# Designing a minibinder for a DUF3037 domain-containing protein

The target, a DUF3037 domain-containing protein: MSESYFYEYAVIRLVPRVEREEFLNVGIIMFCKRPCFLKAKHHINTAKLSQFEHELELADIERNLEAFHKICIGGKPGGPMAQEDHVSRFRWLTAERSSSIQTSRPHHGFSTDLEKTLERLFEELVM

The starting minibinder: QLSEEDKKILKAALKEYRAAMKAYAADDITDEEMMEASEAFDEFERKMEKKFGDAIDLGLLFAASQ

In silico complex, binder last:
Amino acid sequence: MSESYFYEYAVIRLVPRVEREEFLNVGIIMFCKRPCFLKAKHHINTAKLSQFEHELELADIERNLEAFHKICIGGKPGGPMAQEDHVSRFRWLTAERSSSIQTSRPHHGFSTDLEKTLERLFEELVM
Amino acid sequence: QLSEEDKKILKAALKEYRAAMKAYAADDITDEEMMEASEAFDEFERKMEKKFGDAIDLGLLFAASQ
Repeated sequence: MSESYFYEYAVIRLVPRVEREEFLNVGIIMFCKRPCFLKAKHHINTAKLSQFEHELELADIERNLEAFHKICIGGKPGGPMAQEDHVSRFRWLTAERSSSIQTSRPHHGFSTDLEKTLERLFEELVM
Repeated sequence: QLSEEDKKILKAALKEYRAAMKAYAADDITDEEMMEASEAFDEFERKMEKKFGDAIDLGLLFAASQ
């Protein structure tokens, strides 16, 4: 029988204007404590983004998502937070708010193949 | 509009959920216990959304209360 792993995930959200309380799903971050798993994927649907009134530059959005991703990956290039363990990095990434990049609260599930589950969540919730 | 009772209930639910996440990070609770805490918060969120609709965003409140 395949092992079934408890995992958590959150939807990565682009918030065009915080005061309007509108957002666009742009990614998934997924976490499993054991085995050690912390990965994120993103895609920006620019056609949908253009439907919002915003003053965001796509280059700035991509830079913020890159910073998010570097913390997810870990290591010195992502700064001090990226050097913490993967549990701490997940909790910080899903609790921290910026003006333009946020997440949903964490949700949970069970998976026998974490990579496949990440791909499925991404397709279902972002694409 | 949230009543004072609703605010107290929301604050308590968030406190419990955050306590579970902290305990899980510290290896003080099991995967099953963390799952139970997550399911309890899912149910709480559904009740709040039913009562208030889109007047409240629990995800934003969760993030802002850090």

Every structure and binding outcome here comes from computation rather than experiment.

## Around the target's Phe6 and His108

The binder's Tyr24, in helix 1, rests against the target's Phe6 and Lys33 and makes a backbone hydrogen bond to that lysine. If Tyr24→Gln were the only change, would binding stay the same?

No, predicted binding falls sharply, and the variant has no reliable placement on the target. Glutamine could still form a backbone hydrogen bond, so the likelier loss is the broad ring that covers the target's phenyl group and lysine chain. The starting design stays.

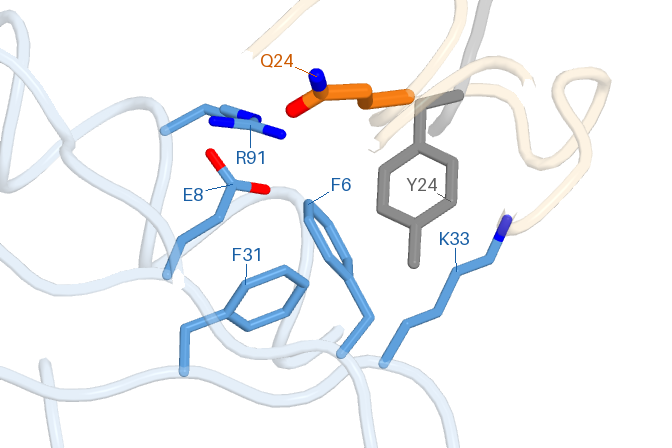
Tyr24→Gln laid onto the earlier design's pose, with the old side chain gray, the new one orange, and target residues Phe6, Glu8, Phe31, Lys33 and Arg91 blue. In every panel, a dashed line is a polar contact in that particular model; the text counts only contacts that most of the models share.

In helix 2, the binder's Ser38 touches the target's His108 and hydrogen-bonds to it. What happens to binding with Ser38→His?

It is predicted to stay about level. Histidine hydrogen-bonds to the target's Glu8 instead and lies against Glu8, Pro106 and His108. The binder's Met21 gains contact with target Pro106, while its Glu39 leaves target His108. Gains and losses may cancel, and serine stays.

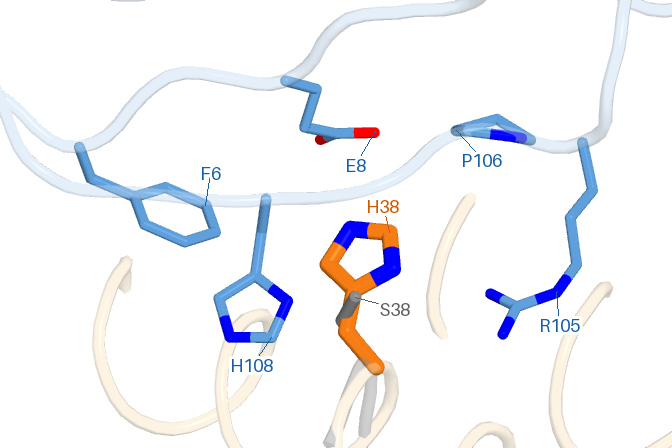
Ser38→His with target residues Phe6, Glu8, Arg105, Pro106 and His108.

The binder's Tyr24 meets target Phe6 and Lys33, while in helix 2 its Glu39 meets target His108 and its Phe41 target Arg105. Would Tyr24→Phe/Glu39→Ile/Phe41→Asn make a stronger or a weaker candidate?

Much weaker, by prediction, and it is dropped. No trustworthy complex emerges even though position 24 keeps a ring. The missing hydroxyl could matter, but so could either swap in helix 2.

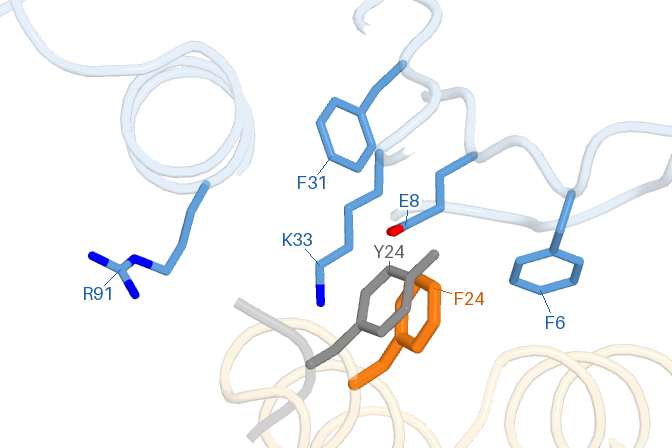
Tyr24→Phe with target residues Phe6, Glu8, Phe31, Lys33 and Arg91.

The binder's loop residue Asp27 forms salt bridges with target Lys33 and Arg34, and its Met34, in helix 2, joins Tyr24 against target Phe6. How would you describe the impact of Tyr24→Met/Asp27→Lys/Met34→Phe?

Strongly negative, the prediction says, with no dependable bound arrangement. Lysine would bring a positive charge beside two positive target residues, although losing the tyrosine might be enough by itself. None of these swaps is kept.

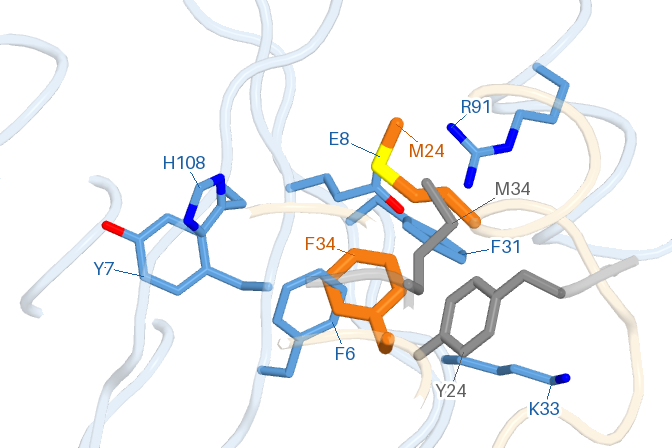
Tyr24→Met/Met34→Phe laid onto the earlier design's pose, with target residues Phe6, Tyr7, Glu8, Phe31, Lys33, Arg91 and His108.

Return to the binder's Ser38 and its hydrogen bond to target His108. If a colleague asks whether Ser38→Ile binds more poorly or at least as well, what do you say?

More poorly, as modelled, so serine stays. Isoleucine touches target Glu8 and His108, but its side chain can hydrogen-bond to neither, a plausible drawback beside polar groups. The binder's Glu39 picks up a hydrogen bond to target His108, while its Asp31 loses a salt bridge to target Arg34.

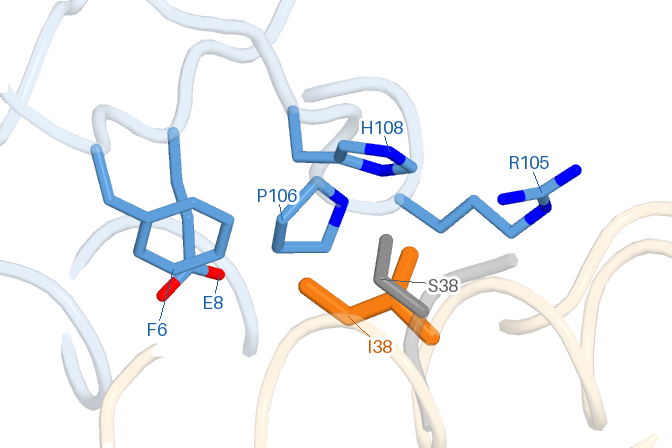
Ser38→Ile with target residues Phe6, Glu8, Arg105, Pro106 and His108.

The binder's Met35, in helix 2, lies against target Phe6 and Phe110. What do you predict Met35→Ala does to complex formation?

Complex formation is predicted to be favoured, making this the best design so far. Alanine still touches both rings, though the binder's Phe62 loses contact with target Arg105. Perhaps the helix sits so close here that a methyl group suffices, without the cost of ordering a flexible methionine.

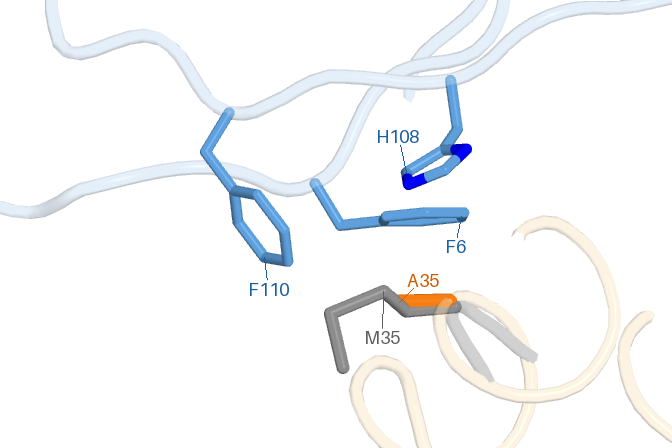
Met35→Ala with target residues Phe6, His108 and Phe110.

## Around the target's Glu8, Arg91 and Arg105

The binder's Met21, in helix 1, leans on target Arg91, its loop residue Asp28 has no lasting target contact, and its Ser38 bonds to target His108. With Met21→Trp/Asp28→Glu/Ser38→Tyr, would binding remain the same?

No, it is predicted to increase, and all three swaps carry forward. Trp21 reaches the target's Glu8, Val87, Phe90 and Arg91, and Tyr38 spreads over the target's Phe6, Glu8, Pro106, His107 and His108. Both hydrogen-bond to Glu8. The binder's Glu28 stays clear, and its Tyr17 loses a hydrogen bond to the backbone of target Pro106. Large rings bearing polar groups probably suit this mixed surface, but no single swap can take the credit.

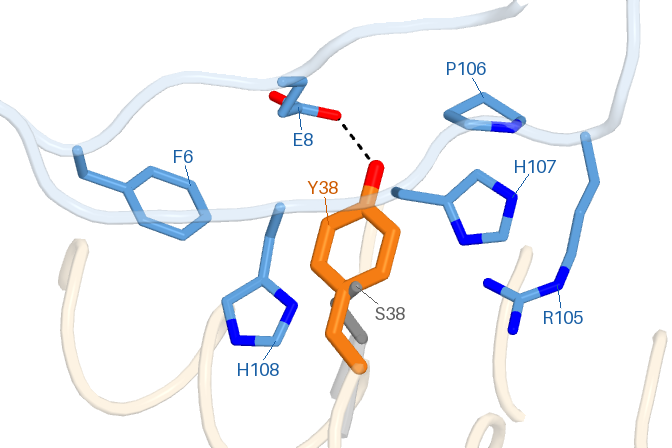
Ser38→Tyr with target residues Phe6, Glu8, Arg105, Pro106, His107 and His108.

In helix 2, the binder's Asp42 and Glu45 both form salt bridges with target Arg105, while its Ala63, in helix 3, has no regular target partner. What happens with Asp42→Glu/Glu45→Asp/Ala63→Val?

Predicted binding deteriorates, and the variant is set aside. Asp45 keeps its salt bridge, but Glu42 only grazes target Arg105, His107 and His108, and Val63 remains off the target. The binder's Phe62 also slips from target Arg105, a contact the previous variant restores. Since the charges are unchanged, the reach of each acid may be what matters.

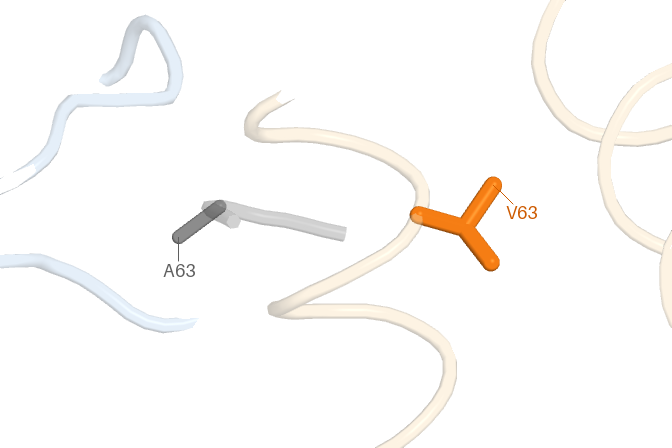
Ala63→Val, with the old binder laid onto the new pose and no target residue close enough to draw.

The binder's Ile9, in helix 1, and Ala63 make no stable target contact, and its Tyr17, also in helix 1, now just brushes target Pro106. Would Ile9→Glu/Tyr17→Leu/Ala63→Asn be a stronger or a weaker candidate?

Stronger, according to the prediction, and it becomes the best design so far. Of the new residues, only Asn63 reaches the target, lightly, at Glu96. The binder's Trp21 gains target Pro106 but gives up target Val87 and Glu8, hydrogen bond included. These contacts do not explain the improvement.

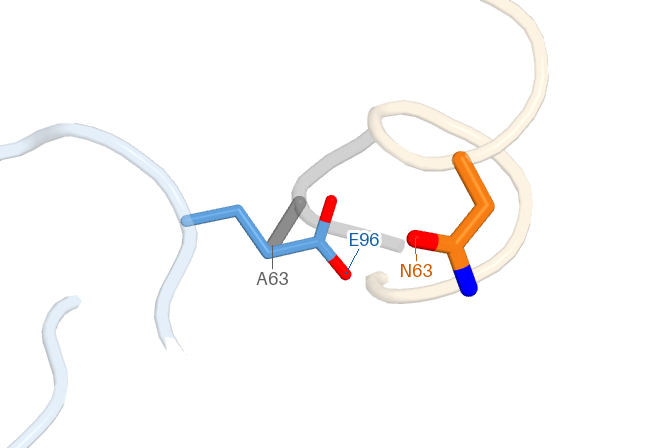
Ala63→Asn with target residue Glu96, the old binder laid onto the new pose.

## Helix 1 and its flanking loops

The binder's Ala19 sits in helix 1 without a lasting target contact. How would you rate the impact of Ala19→Lys?

Negligible for predicted binding, so alanine stays. Lysine finds no target partner either, which may be why. Contacts appear elsewhere, including a hydrogen bond from the binder's Asn63 to target Gln102, but bring no clear benefit.

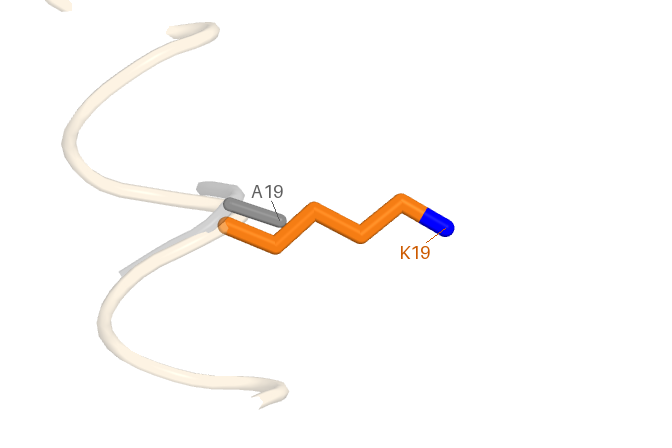
Ala19→Lys, with no target residue near enough to draw.

Gln1, at the binder's tip, does not engage the target. Your colleague asks again: does Gln1→Asn bind more poorly than the best design so far, or at least as well?

Computed binding is comparable, and the swap is not adopted. Asparagine also stays off the target, so shortening this amide presumably changes little.

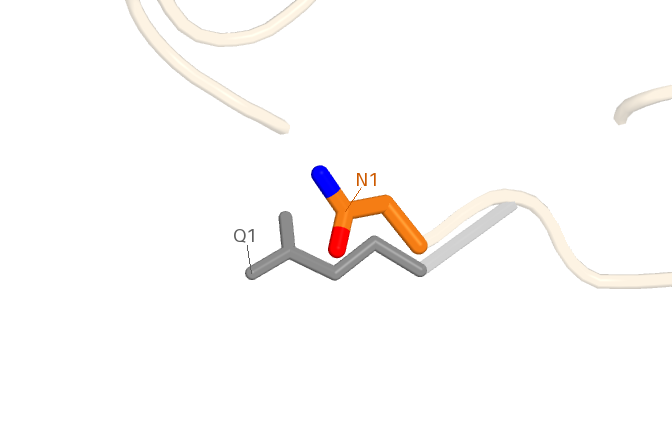
Gln1→Asn, with no target residue in drawing range.

The binder's Glu16, in helix 1, has no persistent partner on the target. What outcome do you predict for Glu16→Gln?

Complex formation is predicted to be essentially unaffected, and glutamate stays. Gln16 has no partner either, although the binder's Phe62 now touches target Pro106. The charge at position 16 seems to contribute little.

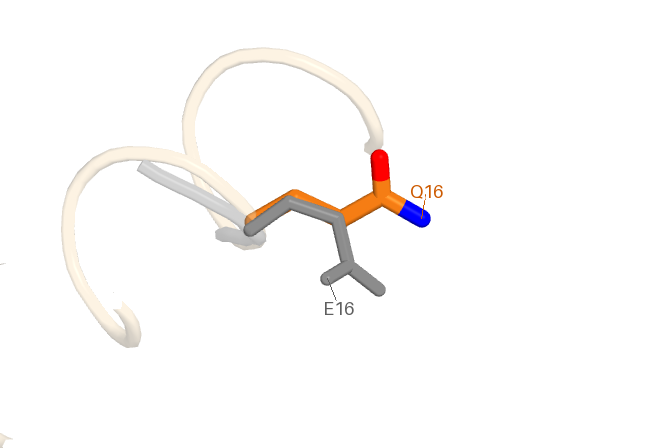
Glu16→Gln, with no target residue close enough to show.

The binder's Gln1, its Ala26 at the end of helix 1 and its Thr30 in the following loop all lack regular target contacts. If Gln1→Asn/Ala26→Lys/Thr30→Ser were the only difference, would binding remain the same?

Yes, it is expected to stay about the same, so the best design so far stands. None of the replacements settles against the target, which probably accounts for the tolerance.

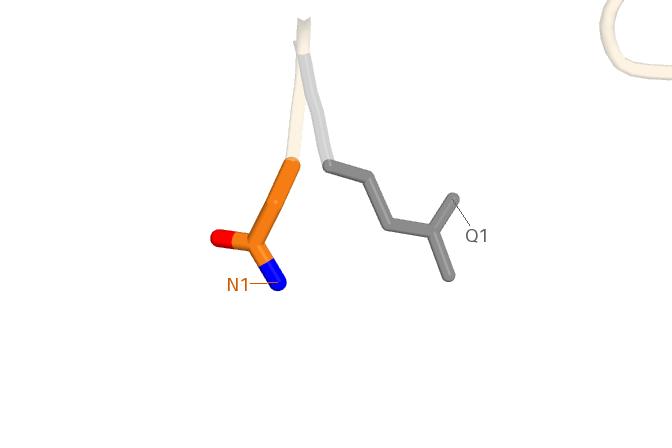
Gln1→Asn, with no target residue near enough to appear.

The binder's Tyr24 still lies against target Phe6 and Lys33, with its backbone hydrogen bond to the lysine. What happens to binding with Tyr24→Leu?

Predicted binding deteriorates severely, and tyrosine stays. The variant cannot be placed on the target with confidence. Polar glutamine and hydrophobic leucine both fail as single swaps, suggesting that this site needs tyrosine's flat shape and reach, and possibly its hydroxyl.

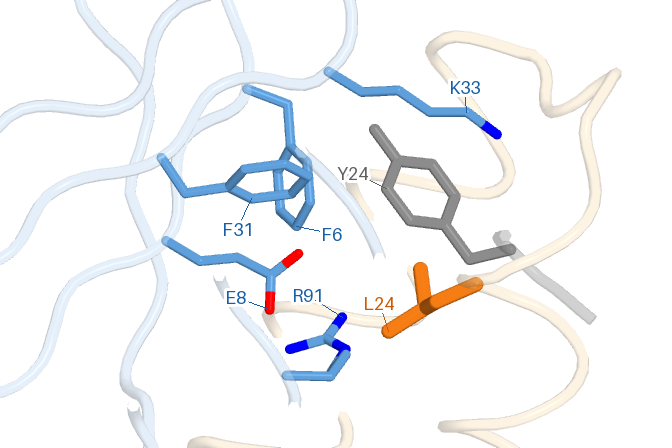
Tyr24→Leu laid onto the earlier design's pose, with target residues Phe6, Glu8, Phe31, Lys33 and Arg91.

## Across the target's strands and loops

The binder's Leu14, in helix 1, and its Glu32 and Glu49, in helix 2, have no firm target contacts. Would Leu14→Phe/Glu32→Leu/Glu49→Asn be a stronger or a weaker candidate?

Neither, since it is predicted to be about equivalent, and it is not kept. Phe14 skims target Arg105, Leu32 rests on target Phe110, and Asn49 stays clear. The added contacts may be too peripheral to help, or the swaps may offset one another.

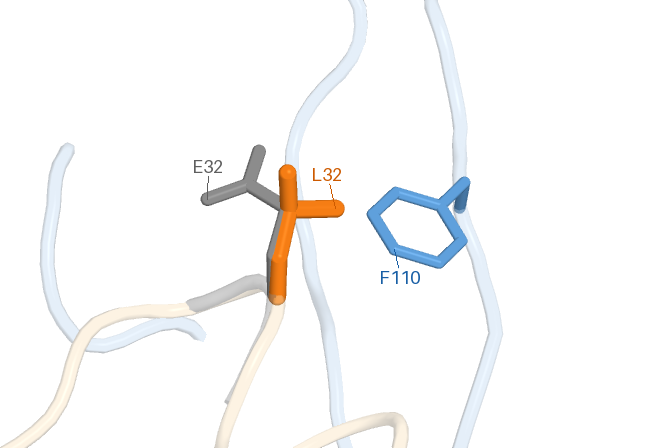
Glu32→Leu with target residue Phe110.

The binder's Tyr24 and Met34 both press on target Phe6, and its Asp27 pairs with target Lys33 and Arg34. How would you describe the impact of Tyr24→Val/Asp27→Trp/Met34→Val?

Heavily negative in the prediction, with no convincing complex, so the variant is dropped. The short valines probably cover the target's ring poorly, and tryptophan cannot form salt bridges. Because Tyr24 is lost too, the separate value of the binder's Asp27 and Met34 remains unknown.

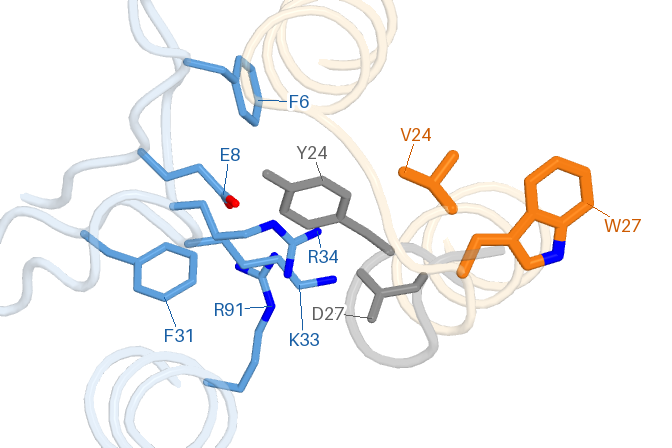
Tyr24→Val/Asp27→Trp laid onto the earlier design's pose, with target residues Phe6, Glu8, Phe31, Lys33, Arg34 and Arg91.

The binder's Trp21 touches target Arg91 and Pro106. Its Tyr38 covers target Phe6, Glu8 and Pro106 through His108, hydrogen-bonding to Glu8, and its Asn63 brushes target Glu96. What would you tell your colleague about binding with Trp21→Met/Tyr38→Ser/Asn63→Ala?

It is predicted to be far poorer, and these starting residues are not restored. The binder shifts on the target: Met21 touches target Pro106, Ser38 bonds to target His108, and Ala63 meets target Glu96. Losing the broad coverage of the two rings is a likely cause, though the three swaps cannot be separated.

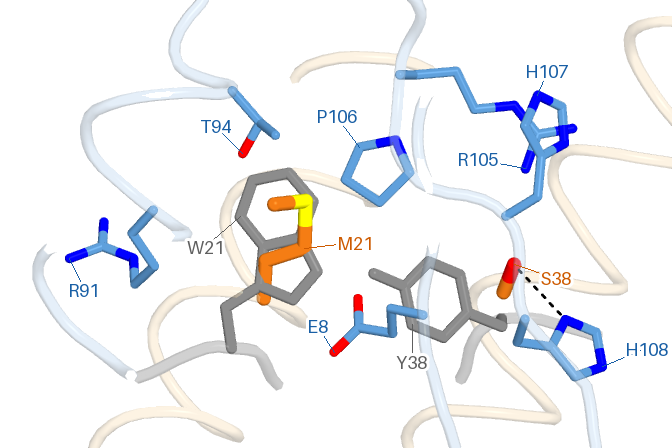
Trp21→Met/Tyr38→Ser with target residues Glu8, Arg91, Thr94, Arg105, Pro106, His107 and His108.

The binder's Ala35 sits against target Phe6 and Phe110, its Phe41 against target Arg105, and its Asn63 at the edge of target Glu96. What do you predict for Ala35→Leu/Phe41→His/Asn63→Arg?

Complex formation is predicted to be disfavoured, and the swaps are discarded. Leu35 and His41 keep the same partners, and Arg63 grazes target Gln102 and Thr103. The binder's Arg18 even gains a salt bridge to target Glu96, so the contacts alone do not explain the decline. Crowding at position 35 would fit alanine's advantage over methionine, but that is only an inference.

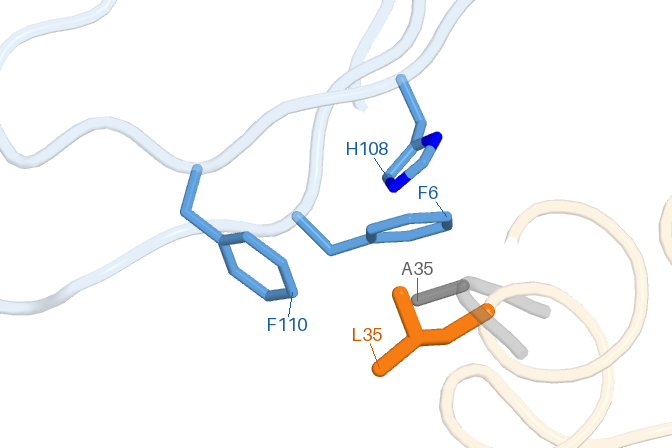
Ala35→Leu with target residues Phe6, His108 and Phe110.

## The whole interface

The best design overall carries Ile9→Glu/Tyr17→Leu/Met21→Trp/Asp28→Glu/Met35→Ala/Ser38→Tyr/Ala63→Asn. It is predicted to bind far better than the starting design, with a confidently modelled interface.

Its sequence: QLSEEDKKELKAALKELRAAWKAYAADEITDEEMAEAYEAFDEFERKMEKKFGDAIDLGLLFNASQ

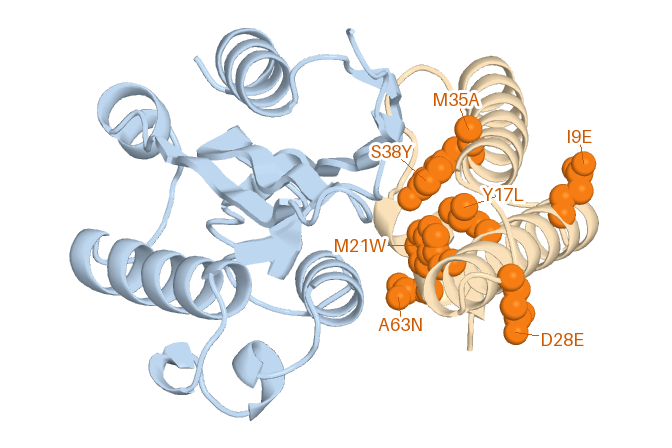
The final complex, with the target pale blue, the binder pale orange and side chains that differ from the start as orange spheres.

The predictions favour a binder that surrounds the target's Phe6, using Tyr24, Asp31, Met34 and a small Ala35. They also favour large rings at binder positions 21 and 38, supported as a pair: tryptophan against target Arg91 and Pro106, and tyrosine across the target's strands with a hydrogen bond to Glu8. The favoured design meets positive charges with acids, setting Asp27 by target Lys33 and Arg34, and Asp42 and Glu45 by target Arg105.

The predictions argue most strongly against replacing the binder's Tyr24. They also discourage methionine at position 35 and isoleucine at 38 and, less certainly, disturbing the acids that form salt bridges. Single swaps away from the interface offer little predicted gain.